# Nanobody design against a NifU N-terminal domain protein

The target was the NIF system FeS cluster assembly NifU N-terminal domain-containing protein from Gammaproteobacteria.

Target sequence: MEYWEQKPRFEIKEDGTIVSRMGTQTNCGGIASIRVRLARTTGTGITFCATQKPDWEGGKFGALVPGSAMPSSMREAVFEGAQAAYQRLGLNEGFLFELIEALVHPSDARDSKFRLAGEQAFTRWIEQQA

Starting nanobody, numbered sequentially along the chain: DVQLVESGGGLVQAGGSLRVSCAASGRTDSLIIMGWFRQAPGKEREFVAAITWSGKNTYYADSVKGRFTISRDSAKNTVYLQMNSLKPEDTAVYYCAATNIFNNPGVVEESLYNYWGQGTQVTVSS

Structure prediction before any mutation:
């Protein structure tokens, strides 16, 4: 879909939440879109959680779901991506990663794209903090 | 909310095997990690094993690695702990635990877990 492909891969919203998009809507590529909230916390590691009732109006393409309603393998893929970025960046600080919502397209959703979306969200957000 | 019920505890001879089960009910779709802790008399409760809700990743305490296997039956919302080569030191009350948050270094910490079962006694005779 042409409109989907023109949306930015990474976007910080006015409410401070982050949108991270991966892939294009093709027969082979798969797509993922997540909206997350990131924050610095005490301790070490990333604390991951998923929102059960996000404050949103919903979309028209695919199925927008709260983070807690994603298929568990896809939700875990998002977290794995962010965790991999944390480790690659050599961080030893504490962070919160809240998965607010995701677009889980009925035929085009892929664990691998959600993993990349999580990695991008954390990596790009960290770069903005420097 | 979320309820956890353990079963399968009992008495077993050293060197034997036992499988304990934990059935989750209620709002289980938000769970991220389920696991097992155990508490021997006079000791603090300690981490044993954990598994991600999808079943893809497992975590074990060093003291049980190679002897215990955690697994999940996604159709039944049930987590199993298969305990082989049991030793008297494994005697404890085994608690099922679950959480809707995840932190990789924190997976071994009691404080990560919001939901707890009543416990099931495992006794290993010498």
């Amino acid at each position: 879909m042409e409109y989907w492909e023109q949306k930015p891969r990474f976007e910080i919203k006015e409410d401070g939440t982050i949108v991270s998009r991966m892939g294009t809507q093709t027969n082979c590529g798969g797509i993922a879109s997540i909206r997350v909230r990131l924050a610095r916390t005490t301790g070490t590691g990333i604390t991951f959680c998923a929102t059960q009732k996000p404050d949103w109006e919903g979309g028209k393409f695919g199925a927008l779901v709260p983070g807690s309603a994603m298929p568990s393998s896809m939700r875990e893929a998002v977290f794995e991506g962010a965790q991999a970025a944390y480790q690659r960046l050599g961080l030893n600080e504490g962070f919160l990663f809240e998965l607010i919502e995701a677009l889980v397209h009925p035929s085009d959703a892929r664990d691998s794209k959600f993993r990349l979306a999580g990695e991008q969200a954390f990596t790009r957000w960290i770069e903005q903090q420097a | 909310d979320v309820q956890l019920v353990e079963s399968g505890g009992g008495l077993v001879q050293a060197g034997g095997s036992l499988r304990v089960s934990c059935a989750a009910s209620g709002r289980t779709d938000s769970l991220i990690i389920m696991g097992w802790f155990r508490q021997a008399p006079g000791k603090e409760r300690e981490f044993v094993a954990a598994i991600t809700w999808s079943g893809k990743n497992t975590y074990y305490a060093d003291s049980v690695k190679g002897r215990f296997t955690i697994s999940r039956d996604s159709a039944k919302n049930t987590v199993y702990l298969q305990m082989n080569s049991l030793k008297p030191e494994d005697t404890a009350v085994y608690y099922c635990a679950a959480t809707n948050i995840f932190n990789n270094p924190g997976v071994v910490e009691e404080s990560l877990y919001n939901y707890w079962g009543q416990g099931t006694q495992v006794t290993v005779s010498s």

All structures and effects described here were computed, and none was measured by experiment.

## CDR2 and the helical face

Introducing Ser54 to Asp, Lys56 to Glu and Asn57 to Leu into the starting nanobody, the initial reference, made predicted binding far weaker. The mutant had no reliable pose. Ser54 had hydrogen-bonded to target Glu76, Lys56 had formed a salt bridge with target Asp111, and Asn57 had grazed target Glu80. Repulsion between the new carboxylates and this acidic patch was a plausible cause, although the mutations were not separated.

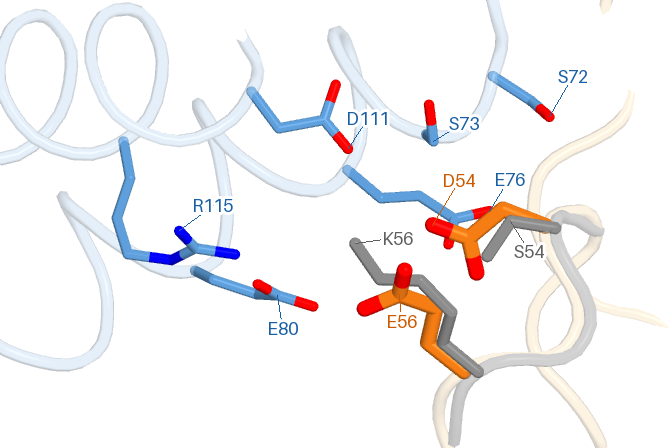
Ser54 to Asp and Lys56 to Glu are overlaid on the earlier pose near target Glu76, Glu80 and Asp111, with old side chains gray, new ones orange and target residues blue. In every panel, a dashed line is a polar contact in that particular model; some don't hold up in repeat predictions, and the text doesn't count them.

For Arg27 to Gln, Ser54 to Gln and Asn57 to Thr, predicted binding was far lower than for the reference. Again the complex could not be modelled with confidence. Arg27 and Asn57 had only brushed target Gln52 and Glu80, respectively. Ser54 had been closely engaged with target Ser72, Ser73 and Glu76, which made its replacement the likeliest cause.

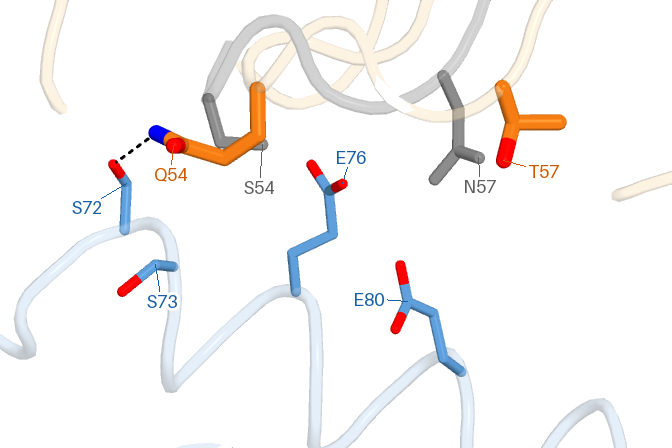
Ser54 to Gln and Asn57 to Thr are shown with target Ser72, Ser73, Glu76 and Glu80.

The binder was next changed by Lys56 to Arg, and predicted binding improved. Arginine kept the salt bridge to target Asp111, added salt bridges to target Glu76 and Glu80, and hydrogen-bonded to the backbone of target Ser73. Its broad guanidinium group apparently served the acidic cluster better than a lysine amine, even with the positive target Arg115 still nearby. This mutant became the reference.

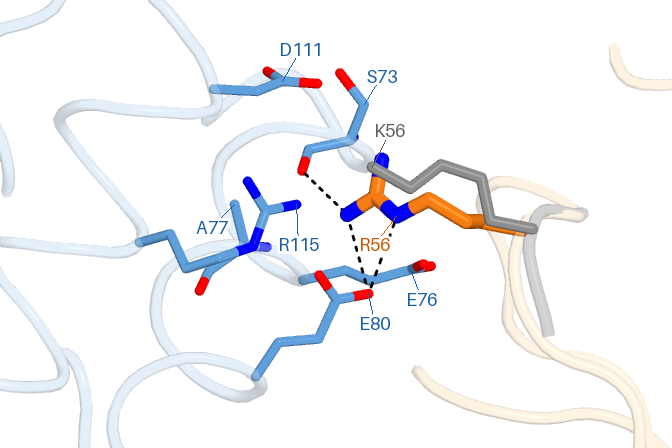
Lys56 to Arg is shown with target Ser73, Glu76, Glu80, Asp111 and Arg115.

With Ser54 to Gln alone, the modelled binder gripped the target far worse. Glutamine gained a hydrogen bond to target Ser72 but gave up serine's side-chain bond to target Glu76. Backbone hydrogen bonds from binder Leu31 to target Arg75 and from binder Trp53 to target Glu76 also disappeared, suggesting that the longer side chain had displaced the loops.

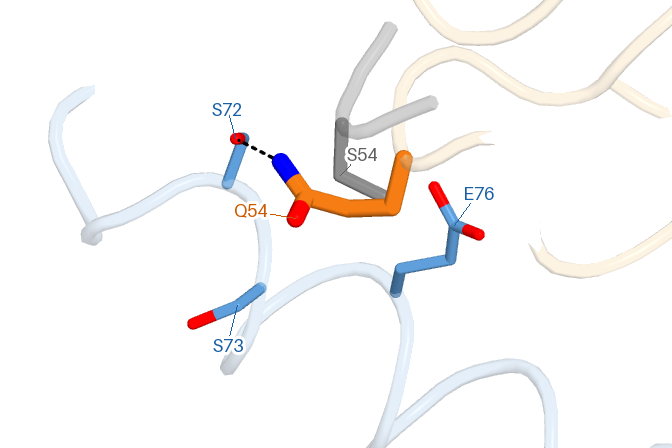
Ser54 to Gln is shown beside target Ser72, Ser73 and Glu76.

## CDR3, the strand edge and Gln83

According to the prediction, the Asn104 to Leu mutant bound better than the reference. Asparagine had made only glancing contact with target Ile46 and Gln83, whereas leucine packed against Gln83. A nonpolar side chain probably suited the aliphatic stretch of that glutamine. The mutation was carried forward.

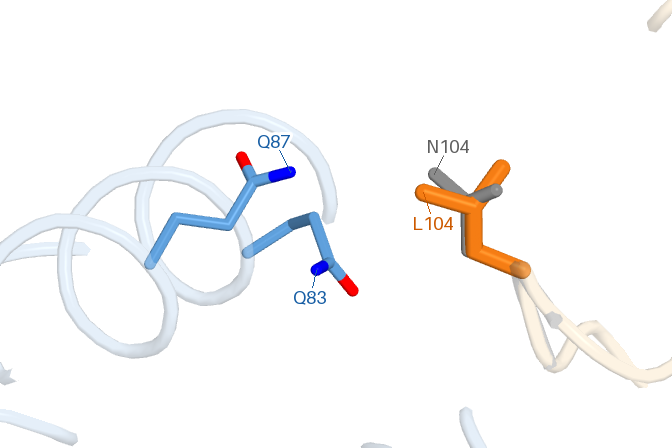
Asn104 to Leu is shown with target Gln83 and Gln87.

Adding Thr99 to Ser, Gly106 to Arg and Asn114 to Lys made predicted binding tighter. None of these positions had lasting target contacts before or after. New packing appeared elsewhere, with binder Ile32, Ile101 and Asn103 meeting target Cys49, Thr47 and Ile46, respectively. The effect may have come through loop shape, but no individual mutation could be credited. All three entered the reference.

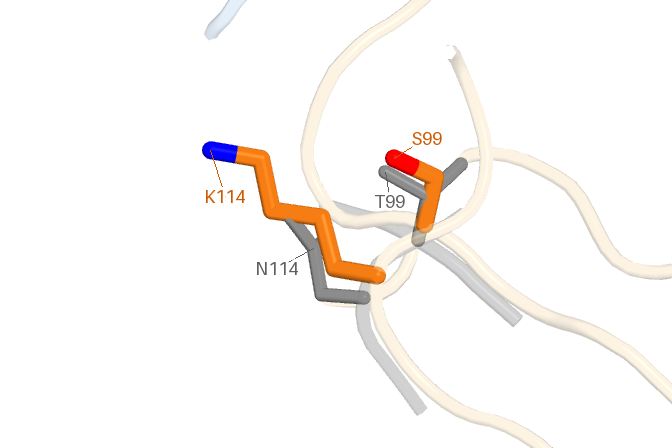
Thr99 to Ser and Asn114 to Lys are shown, with no target residue near enough to draw.

For Asn103 to Tyr, computed binding was lower. Asparagine had hydrogen-bonded to target Thr47 and to the backbone of target Thr44 and Ile46. Tyrosine packed along this stretch but kept only the bond to Thr44, while binder Leu104 and Pro105 lost their packing. The ring seemed a poor trade for a compact amide that could both donate and accept hydrogen bonds.

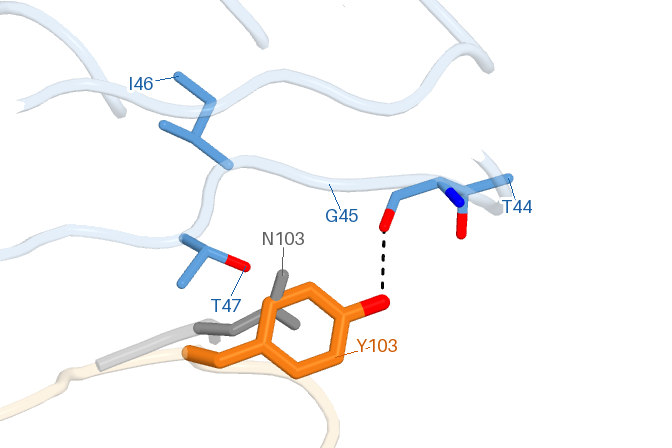
Asn103 to Tyr is shown with target Thr44, Gly45, Ile46 and Thr47.

The combination of Thr52 to Phe, Ile101 to Val and Leu104 to Arg impaired predicted binding. Phe52 still packed against target Glu76 but lacked threonine's hydrogen bond to it, and the shorter Val101 lost contact with target Thr47. Binder Arg56 also let go of the target Ser73 backbone. Arg104 stayed against target Gln83 and added a hydrogen bond to target Gln87, which apparently did not offset the losses.

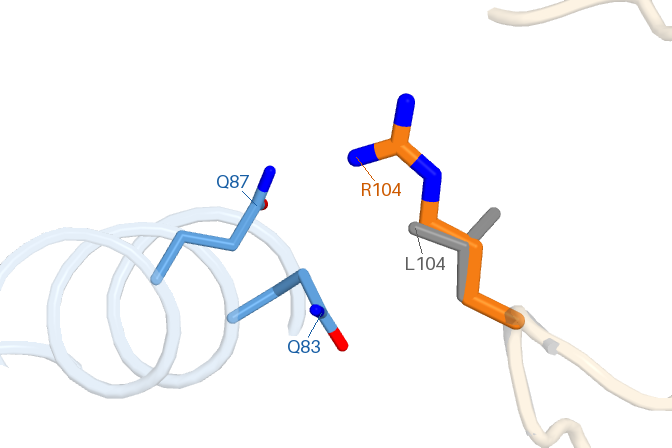
Leu104 to Arg is shown with target Gln83 and Gln87.

## Contacts across the three loops

With Asp29 to Tyr, Ser30 to Gly and Ile101 to Leu, the modelled binder held the target about as well as the reference, which was retained. Tyr29 kept the backbone hydrogen bond to target Arg75 and added packing on target Gln52 and Ser68, while Gly30 gave up serine's packing on Gln52. Leu101 met target Thr47 as isoleucine had. The gains and losses may have cancelled.

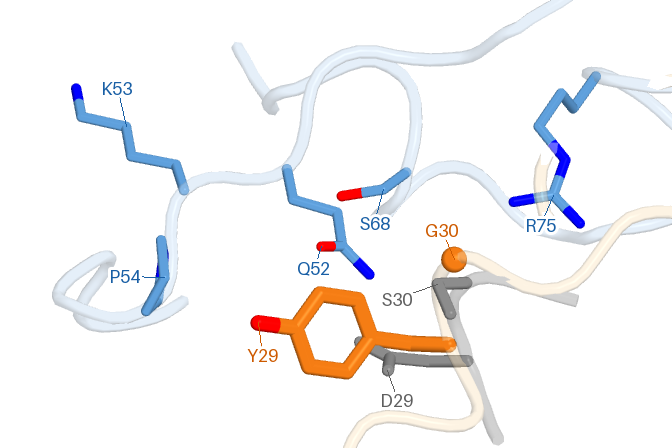
Asp29 to Tyr and Ser30 to Gly are shown with target Gln52, Ser68 and Arg75.

The mutant carrying Ile101 to Phe, Phe102 to Leu and Pro105 to Gly was predicted to bind worse than the reference. Phe101 extended its packing from target Thr47 to Cys49. Leu102 kept the main-chain hydrogen bond with target Phe48 but lost the aromatic packing against it. Gly105 gave up proline's contacts with target Thr44 and Gly45, and binder Asn103 lost its bond to target Ile46. Less packing and a more flexible loop could both have contributed.

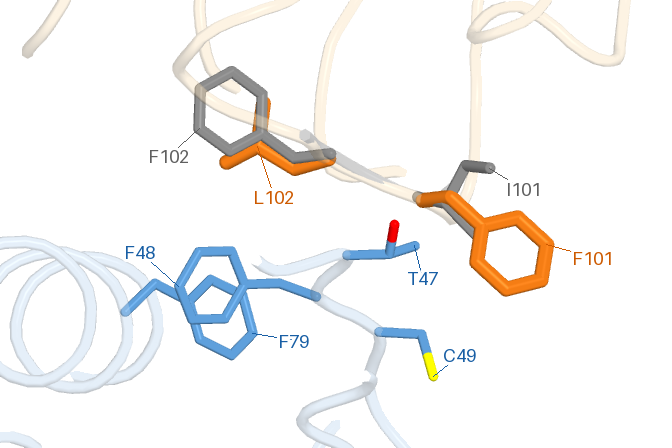
Ile101 to Phe and Phe102 to Leu are shown with target Thr47, Phe48, Cys49 and Phe79.

Introducing Ser54 to Phe, Asn57 to Ser and Asn103 to Tyr made predicted binding far weaker. No dependable pose emerged. The replaced residues had all made hydrogen bonds: Ser54 to target Glu76, Asn57 by this stage to target Glu80, and Asn103 along the target strand. Tyr103 had been unfavorable alone, and a bulky ring at position 54 probably compounded the damage.

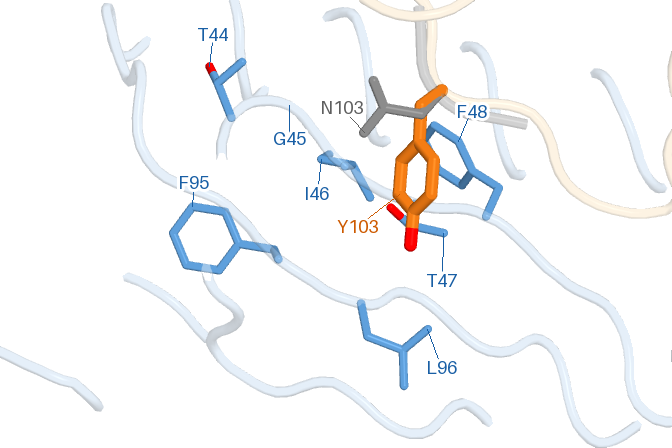
Asn103 to Tyr is overlaid on the earlier pose beside target Thr44 through Phe48.

For Ser54 to Arg, predicted binding was far lower. Arginine still packed against target Ser72, Ser73 and Glu76, but it lost the hydrogen bond to Glu76 and formed no salt bridge in return. As with glutamine, the site appeared to need a small hydroxyl side chain, and a complementary charge was no substitute.

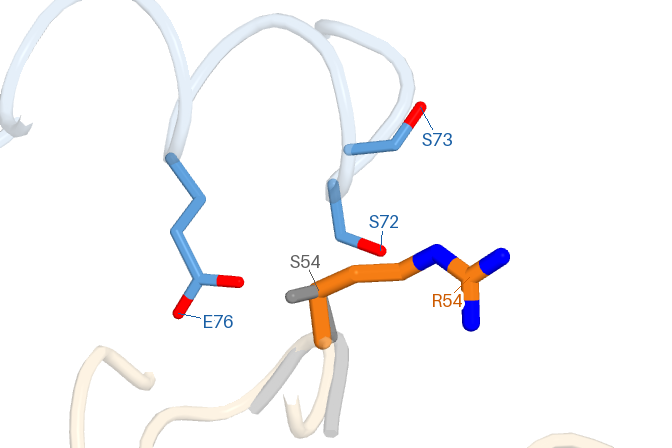
Ser54 to Arg is shown with target Ser72, Ser73 and Glu76.

The binder was changed by Phe102 to Ala, Asn103 to Arg and Leu104 to Ile, and predicted binding fell steeply. Ala102 retained only the main-chain bond to target Phe48. Arg103 kept hydrogen bonds to target Thr44 and Thr47 but lost Ile46, and Ile104 packed on target Phe48 instead of Gln83. Binder Ile101 and Pro105 lost their packing too, suggesting that the whole CDR3 tip fitted less well.

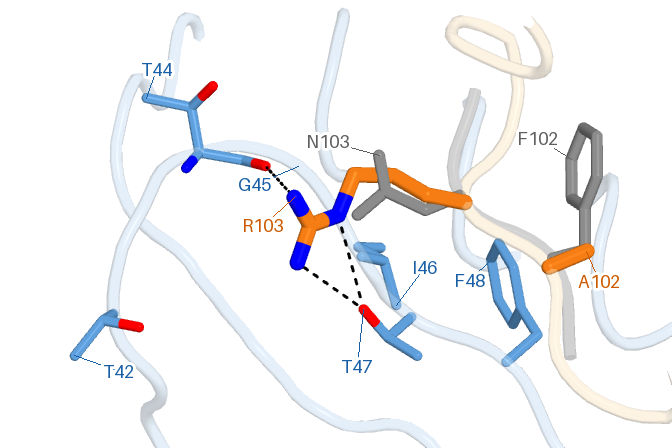
Phe102 to Ala and Asn103 to Arg are shown with target Thr44 through Phe48.

With Leu31 to Pro, Thr52 to Glu and Ile101 to Asn, the binder was expected to grip the target far worse. Its placement on the target was uncertain, so any explanation was tentative. Proline could have distorted the backbone that bonded to target Arg75, Glu52 put a like charge where threonine had bonded to target Glu76, and Asn101 replaced a nonpolar contact with target Thr47.

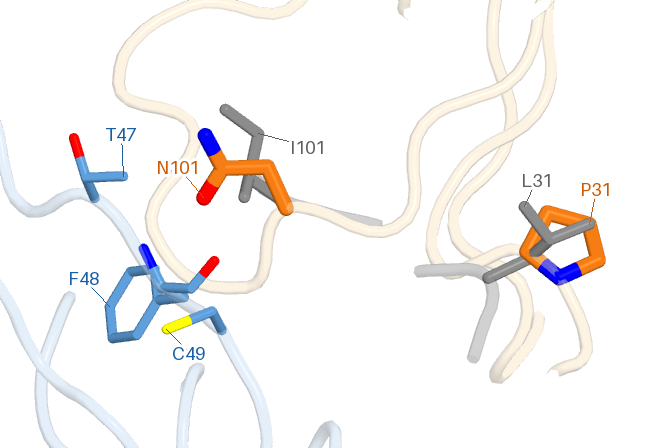
Leu31 to Pro and Ile101 to Asn are overlaid on the earlier pose, with target Thr47, Phe48 and Cys49 drawn.

## CDR1 and Arg75

According to the prediction, the Leu31 to Ile mutant bound about as well as the reference, and it was not kept. Both residues hydrogen-bonded to target Arg75 through their backbone, which likely explained why side-chain branching mattered little.

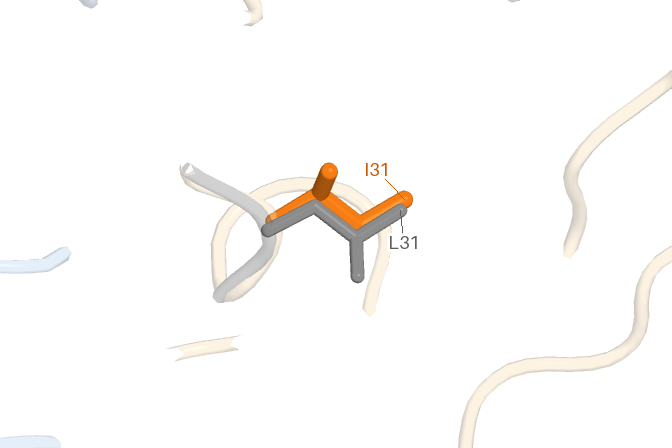
Leu31 to Ile is shown, with no target residue close enough to appear.

Adding Asp29 to Leu left predicted binding essentially unchanged, and the reference stood. The backbone hydrogen bond to target Arg75 persisted, as it had with tyrosine. The aspartate's charge therefore seemed dispensable.

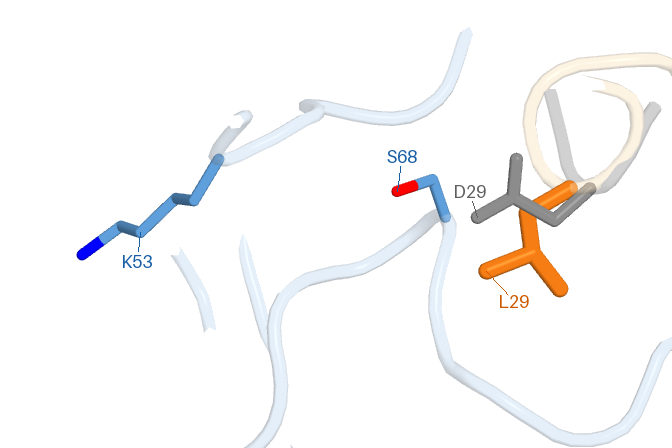
Asp29 to Leu is shown with target Lys53 and Ser68.

## The overall interface

The best design carried Lys56 to Arg, Thr99 to Ser, Asn104 to Leu, Gly106 to Arg and Asn114 to Lys. It had a confidently modelled interface and was predicted to bind far better than the starting nanobody.

Final sequence: DVQLVESGGGLVQAGGSLRVSCAASGRTDSLIIMGWFRQAPGKEREFVAAITWSGRNTYYADSVKGRFTISRDSAKNTVYLQMNSLKPEDTAVYYCAASNIFNLPRVVEESLYKYWGQGTQVTVSS

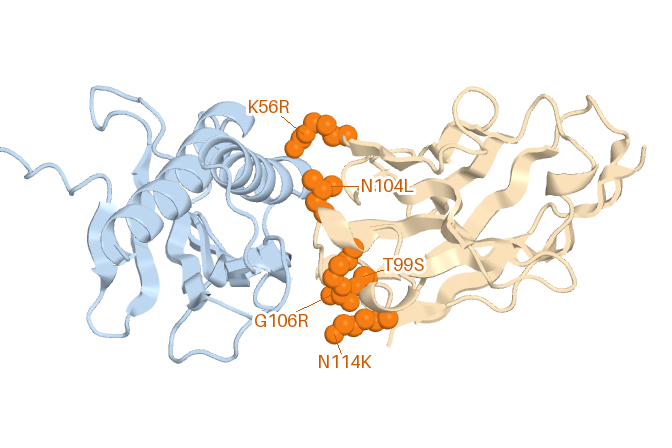
The final complex is shown with the target pale blue, the binder pale orange and side chains that differ from the start as orange spheres.

On the target's acidic helical face, the predictions favored a small hydroxyl at binder position 54, bonded to target Glu76, and arginine at 56, which ended up bridging target Glu80 and Asp111. Binder Thr52 and Asn57 added hydrogen bonds to the same patch. Larger residues at 54 were strongly disfavored, as were the combinations that brought acidic side chains into CDR2.

Along the target strand, the predictions favored a compact amide at binder position 103 over tyrosine, and the neighboring nonpolar leucine at 104 packed on target Gln83. Phe102 against target Phe48, Pro105 against target Thr44 and Gly45, and isoleucine or leucine at 101 also looked worth keeping, although that evidence came from combined mutations. Binder positions 29 and 31 tolerated some side-chain variation, with their backbone bonds to target Arg75 intact. The pattern to avoid was gaining a new contact at the cost of the hydrogen bonds made by binder Ser54 and Asn103.